The target is a BsuBI/PstI family type II restriction endonuclease from Pseudomonadota, possibly a single domain of it.

Target sequence: MSVVEADKDLSDLILADLGPADPLIVFMEVVATDGPISQRRQDALYARTDAAGFNRSQVAFVTAYQDRSAAGFRKTLSELAWDSFAWFTSEPHNIVQLKDGSEKVQFLTDFI

Starting minibinder: MRRLRRKKLEIAPDFLELLASGSAGSYLYVLIVAKDGSAVVASSEGDEIEMDAEPLEERDLAEVIEEAREVVRRR

Predicted structure:
């Protein structure tokens, strides 16, 4: 049944910033035995938030790892969805985005 | 066991610090909910309000968010 498939796509945690009228919704997967947030899971979760009436601009996807140098991150990097984030508990102030280049973005000049 | 779920919820506070960085007055409350419907509303001051949402596979996420907003309003 399709409902069972939808449950397999859900992340471990969902966070919602309740301050804005249009909340930021973050799907966070904490890496253990499950895989990272792949493109297929991201697509399925977007479909779910679309159906609930949210704009995709309100939604972000984060895969949480312990450390950037750990084998778990290296082994799953190629599975991460474009425009999703990787976050590391060992350096909690930093975040990495797998930036989708299909939208024209001036990354280097944006950081100067 | 509960230790695994509890550990995953404990990771979220550090991530909330990232969201809240530089955020005096811009972040007050965040809903954190697990697949099984166990949830907290966490404040930027470190307060946590527990709430119980039904397993998310059967829930409209918009309804869960509105329930969390009601929890905040009742403080």
């Amino acid at each position: 049944m399709s409902v069972v498939e939808a449950d397999k796509d859900l992340s471990d945690l969902i966070l919602a910033d309740l301050g804005p009228a249009d909340p930021l919704i973050v799907f966070m997967e904490v890496v253990a035995t499950d895989g990272p947030i792949s493109q297929r899971r991201q697509d399925a979760l977007y479909a779910r938030t679309d159906a609930a009436g949210f704009n995709r601009s309100q939604v972000a996807f984060v895969t949480a790892y312990q450390d950037r140098s750990a084998a778990g991150f290296r082994k799953t990097l190629s599975e991460l969805a474009w425009d999703s984030f990787a976050w590391f508990t060992s350096e909690p102030h930093n975040i990495v985005q797998l930036k989708d280049g299909s939208e024209k973005v001036q990354f280097l000049t944006d950081f100067i | 066991m509960r230790r695994l779920r509890r550990k995953k919820l404990e990771i979220a506070p550090d991530f909330l610090e990232l969201l809240a960085s530089g955020s005096a007055g811009s972040y007050l409350y965040v809903l954190i909910v697990a697949k099984d419907g166990s949830a907290v509303v966490a404040s930027s001051e470190g307060d946590e309000i527990e709430m119980d949402a039904e397993p998310l596979e059967e829930r409209d996420l918009a309804e869960v968010i509105e329930e969390a907003r009601e929890v905040v309003r009742r403080r």

Every structure and outcome here reflects a computed view of the interface, not a laboratory measurement.

## Mutant 1: Y29K

Q: Would Y29K, in the binder's first strand, be predicted to mature affinity?

A: No, predicted affinity erodes, and the starting design remains the baseline. Lysine keeps the backbone hydrogen bond to target L18 but loses tyrosine's packing against it, which may contribute to the drop.

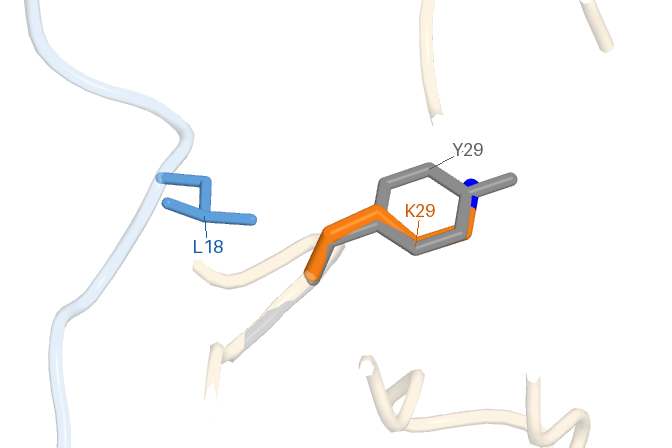
Y29K beside target L18, with the old side chain gray, the new one orange and target residues blue. Each close-up shows one of several predicted models, with close polar atoms joined by dashes; the text goes by what most predictions agree on, which may be fewer bonds.

## Mutant 2: K8L and V30N

Q: True or false: K8L with V30N is expected to cost binding.

A: True, and heavily, so both are discarded. No reliable pose emerges. In the baseline, first-helix K8 forms a salt bridge with target D12 and touches target V30, while the binder's own V30, on the strand, meets target L15. Removing the charge or making the strand polar could each be responsible.

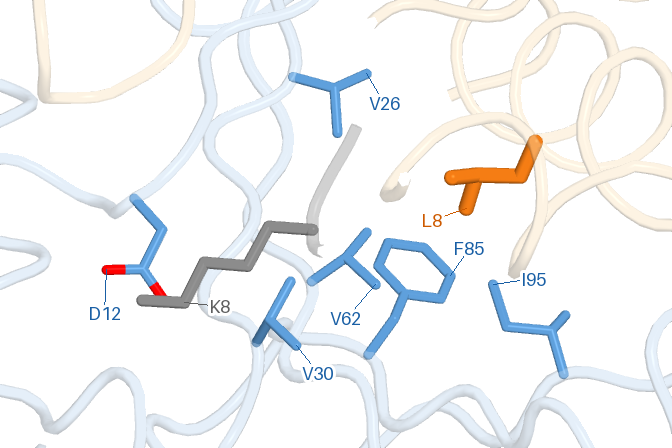
K8L overlaid on the earlier pose, near target D12, V26 and V30.

## Mutant 3: G22R and D60T

Q: Could G22R with D60T weaken the modelled interaction?

A: Unlikely; it stays similar, and the baseline stands. First-helix G22 has no stable contact, and arginine only grazes target H93 and I95. In the binder's loop, D60T trades a faint touch on target A52 for equally faint ones on M1 and V3.

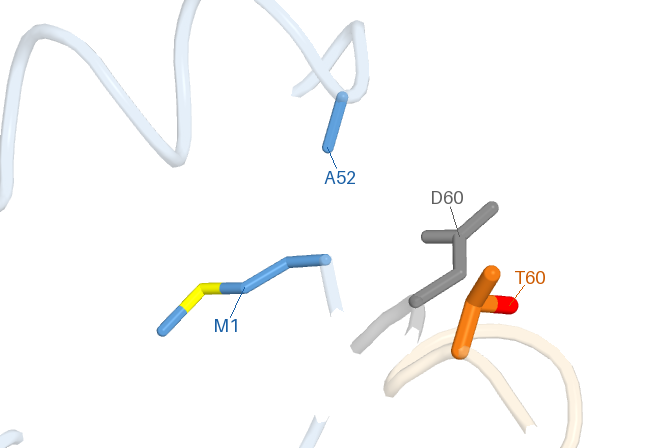
D60T with target M1 and A52.

## Mutant 4: L56W

Q: How does predicted binding respond to L56W?

A: It is essentially unchanged, and the baseline stays. This loop leucine packs against target I14 and hydrogen-bonds through the backbone to target R48. Tryptophan holds neither contact, suggesting that both are dispensable.

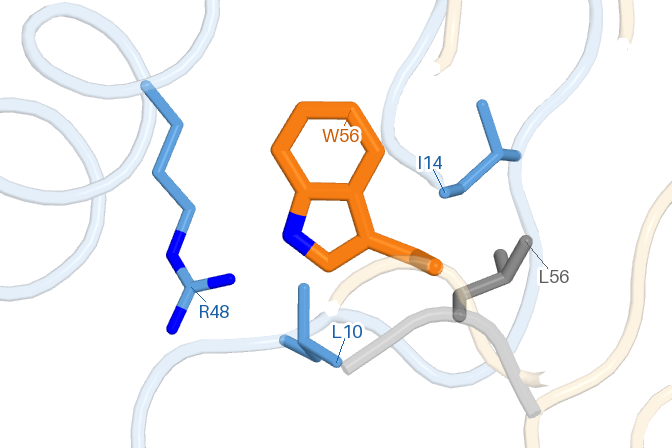
L56W with target L10, I14 and R48.

## Mutant 5: L61Q

Q: Is modelled complex formation favoured or disfavoured by L61Q?

A: Strongly disfavoured, so leucine stays. From the binder's second helix, L61 rests on target I14, I25 and F54. Glutamine touches target L10 and I14 but loses the other partners. Its polar amide probably suits this greasy patch poorly.

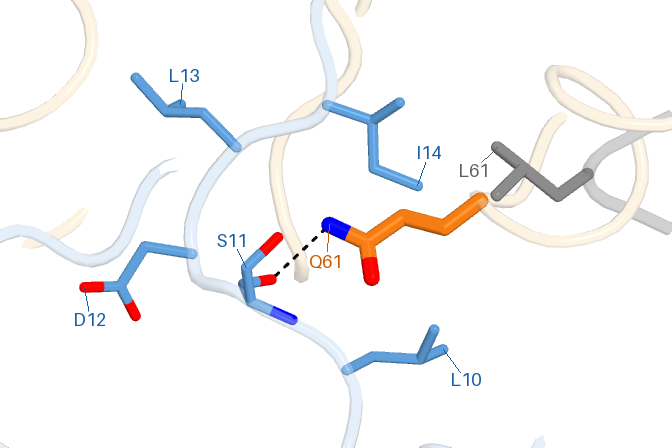
L61Q near target L10 and I14, with the old binder overlaid on the new pose.

## Mutant 6: I11V

Q: Is I11V likely to improve, impair or maintain binding?

A: It is predicted to maintain binding, and is not adopted. First-helix I11 contacts target V30, W87 and T89. The shorter valine lets go of target V30 while keeping the rest, apparently enough hydrophobic coverage.

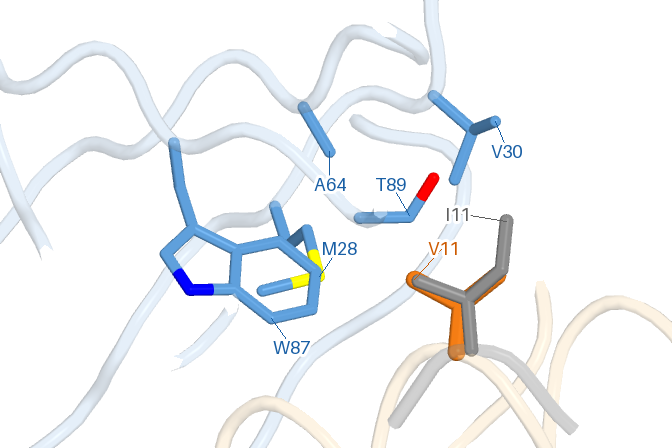
I11V with target V30, W87 and T89.

## Mutant 7: F15M and R69S

Q: Would F15M with R69S count as affinity-maturing?

A: No, predicted affinity falls sharply, and neither is kept. First-helix F15 nestles among target V26, M28, V62 and W87; methionine reaches target L15 but loses V26 and V62. On the second helix, serine is too short for R69's hydrogen bonding to the backbone of target P20 and A21. Either loss could matter.

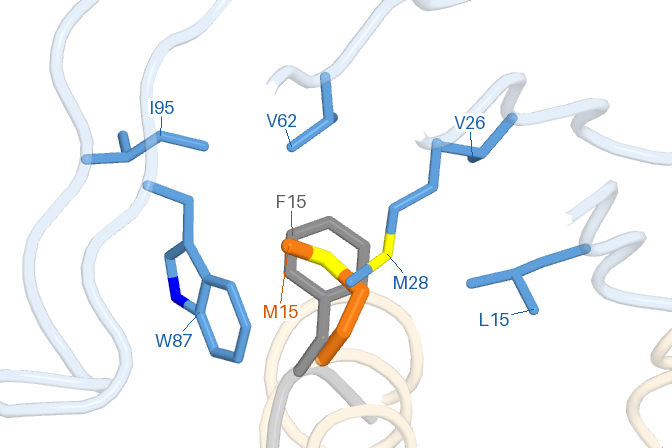
F15M among target L15, V26, M28, V62 and W87.

## Mutant 8: V30A and D60T

Q: True or false: V30A with D60T is expected to cost binding.

A: False; predicted binding rises, and this becomes the baseline. Alanine gives up valine's packing on target L15 and lightly brushes A16, D17 and L18, while binder T60 skims target M1 and V3. Elsewhere, binder I11 gains target M28, binder D14 gains target P92, and binder Y29 stops packing on target L18. A smaller strand residue may let the binder settle differently, though neither mutation is tested alone.

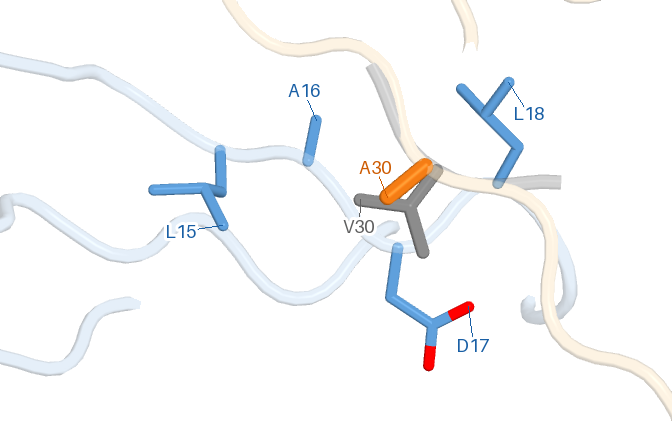
V30A beside target L15, A16, D17 and L18.

## Mutant 9: I11A and A68I

Q: Could I11A with A68I weaken the modelled interaction?

A: Yes, severely, and the baseline holds. The complex has no dependable pose. Alanine shortens a side chain touching target M28, V30, W87 and T89, while isoleucine adds bulk where second-helix A68 meets target L18. This pair cannot distinguish lost packing from crowding.

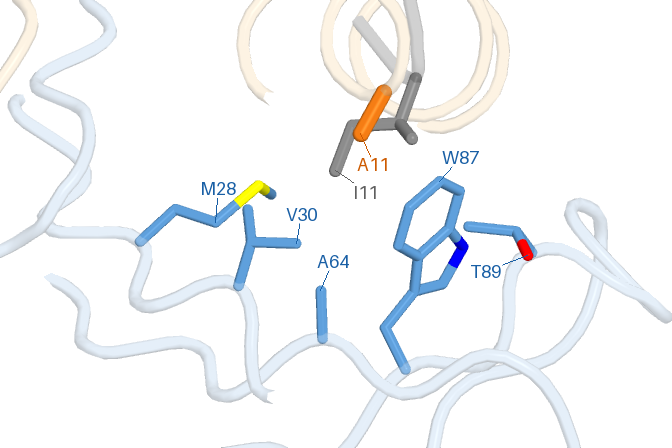
I11A near target M28, V30, W87 and T89.

## Mutant 10: G25R and V33L

Q: What is the predicted binding outcome of G25R with V33L?

A: Impaired binding, so the pair is dropped. Loop residue G25 has no lasting contact, and arginine merely grazes target P20. On the strand, V33L keeps the backbone hydrogen bond to target I14 but shifts its packing from target V3 to I14. Binder L61 also loses target V3.

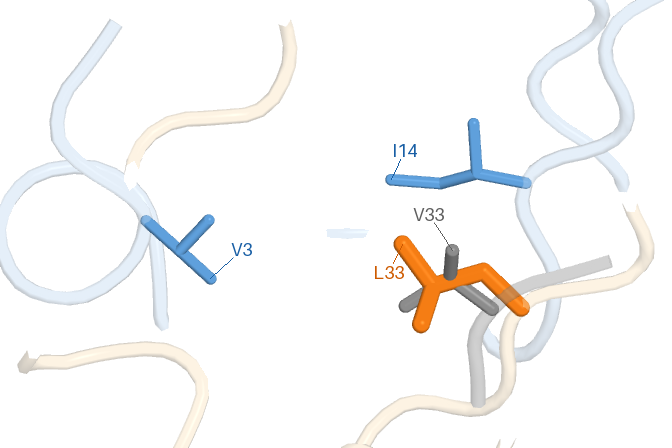
V33L with target V3 and I14.

## Mutant 11: Y29K and A34F

Q: Do Y29K and A34F together favour or disfavour the modelled complex?

A: They disfavour it and are set aside. On the binder's strand, phenylalanine packs against target L13, which alanine hardly reaches. Binder K35 swaps its hold on target L10 for a salt bridge with D12. Position 29 has only its backbone bond to target L18 before and after, so lost tyrosine packing cannot explain this drop.

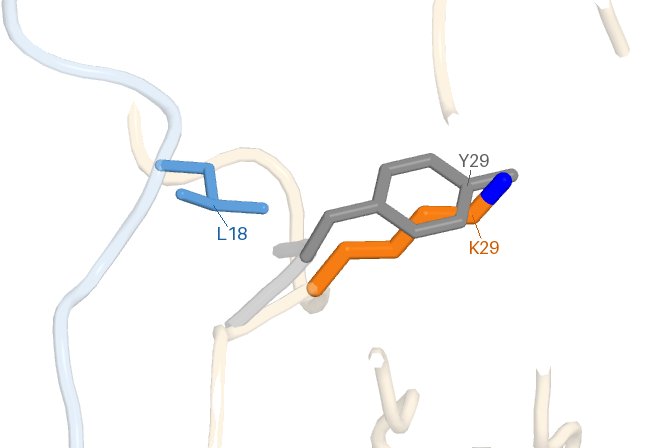
Y29K beside target L18.

## Mutant 12: D14E and A68I

Q: Should D14E with A68I improve, impair or maintain binding?

A: The prediction is a large impairment, so neither advances. No convincing pose forms. Glutamate lengthens a first-helix residue lying against target W87 and P92, and isoleucine again enlarges the one facing target L18. Both mutants containing A68I lose their pose, making crowding there a reasonable suspicion.

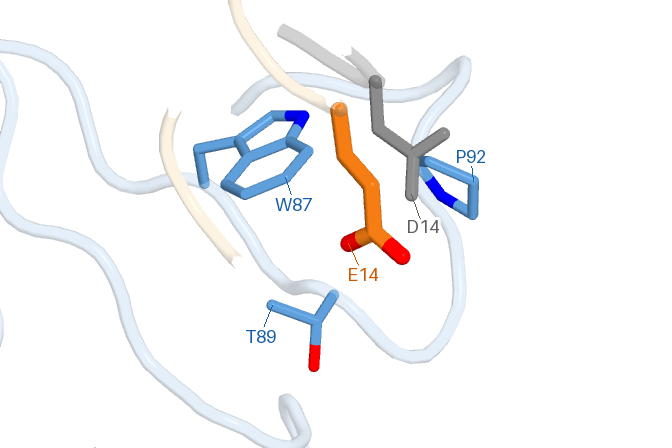
D14E near target W87, T89 and P92.

## Mutant 13: D36N and R69Q

Q: Would D36N with R69Q be expected to mature affinity?

A: No, predicted affinity declines, and the baseline remains. Loop position 36 only brushes target V4 either way. Glutamine loses R69's packing on target L18 and its hydrogen bonding to the backbone of P20 and A21. As with serine, the missing reach of arginine is a plausible cause, though unproven.

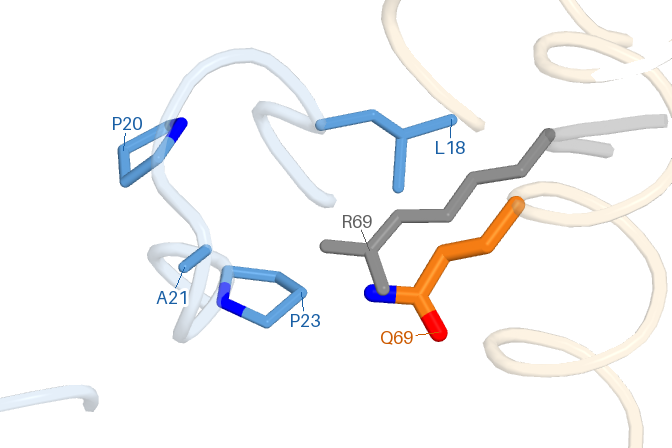
R69Q with target L18, P20, A21 and P23.

## Mutant 14: A34L and E57S

Q: True or false: A34L with E57S is expected to cost binding.

A: False; predicted binding is retained, with no change of baseline. Leucine adds strand packing on target L13, while the loop serine gives up glutamate's contact with target V4. These effects may cancel, or both may be minor.

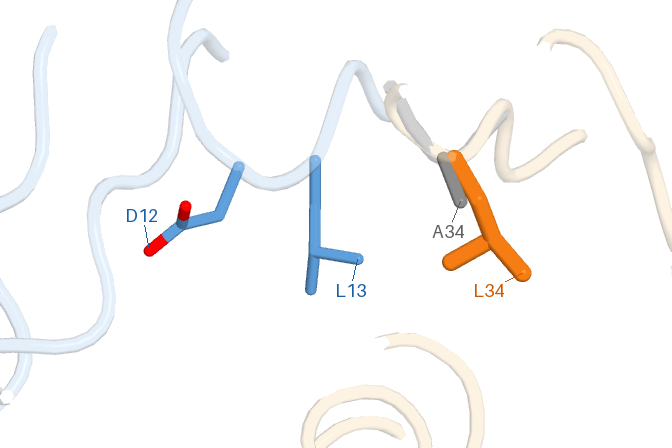
A34L beside target D12 and L13.

## Mutant 15: G25R

Q: Could G25R alone weaken the modelled interaction?

A: Unlikely; it strengthens it in the prediction, and joins the baseline. Where glycine offers no side chain, arginine forms a salt bridge with target D17, the probable source of the gain. That bridge is absent in mutant 10, implicating the accompanying V33L in the earlier decline.

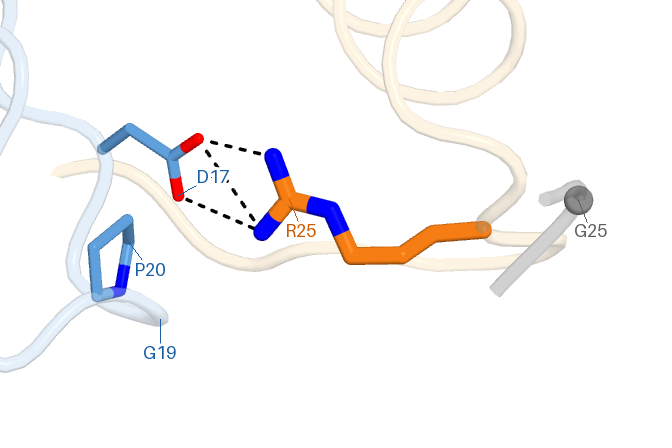
G25R with target D17, G19 and P20.

## Mutant 16: G22R

Q: How would you characterise predicted binding after G22R alone?

A: About the same, so glycine stays. Arginine reaches from the end of the first helix to hydrogen-bond with the backbone of target H93, where glycine has no steady partner. A bond at the edge may gain little over one with water.

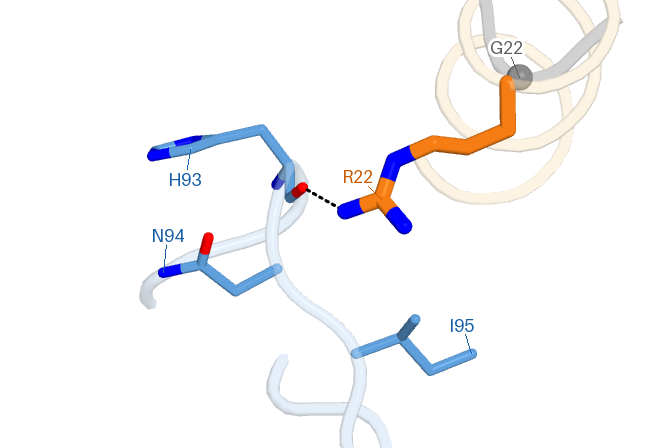
G22R near target H93, N94 and I95.

## Mutant 17: I11A

Q: Is modelled complex formation favoured or disfavoured by I11A alone?

A: Neither, and the baseline is kept. Alanine retains target W87 but loses M28, V30 and T89, while binder L9 picks up target L13. This tolerance points further toward A68I as the problem in mutant 9, although the baseline has since gained R25.

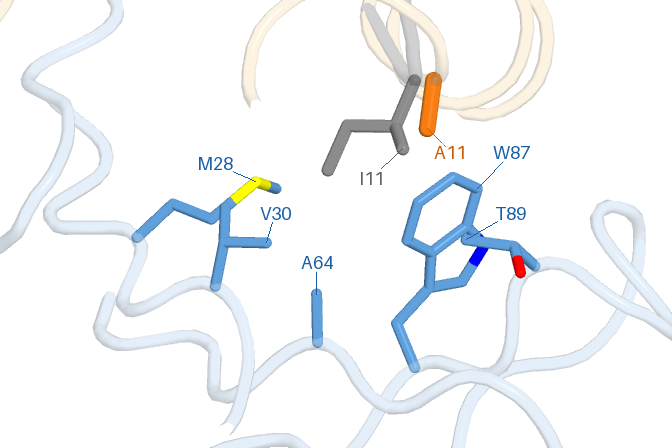
I11A with target M28, V30, W87 and T89.

## What the target wants

The best design is mutant 15, carrying G25R, V30A and D60T, and it is predicted to bind far better than the start.

Final sequence: MRRLRRKKLEIAPDFLELLASGSARSYLYALIVAKDGSAVVASSEGDEIEMDAEPLEERTLAEVIEEAREVVRRR

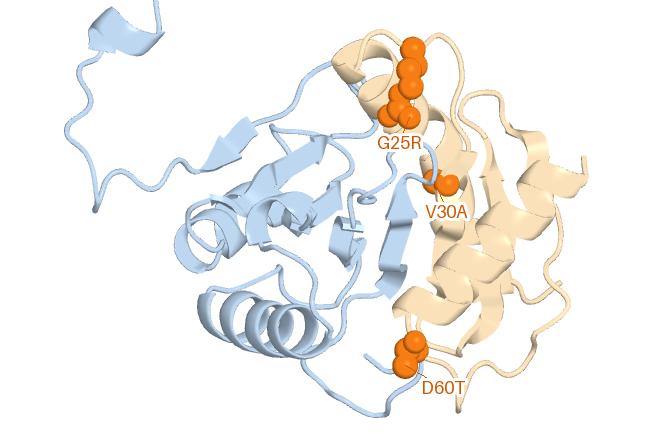
The final complex, with the target pale blue, the binder pale orange and the changed side chains as orange spheres.

The predictions favour a binder strand whose Y29, L31 and V33 pair through the backbone with target L18, A16 and I14, flanked by hydrophobic helix faces. Binder L61 should stay nonpolar against target I14 and I25, and binder R25 supplies a useful positive charge opposite target D17.

Evidence from paired mutations is less certain. It supports aromatic F15 in the pocket around target V26, M28, V62 and W87, K8 opposite target D12, and long R69 reaching the backbone of target P20 and A21. It also favours alanine at binder positions 30 and 68, and valine at 33.

Binder positions 11, 22 and 56 tolerate the substitutions tried without predicted benefit. The changes to avoid are lysine at binder position 29, glutamine at 61 and, probably, a shorter side chain at 69 or extra bulk at 33 or 68.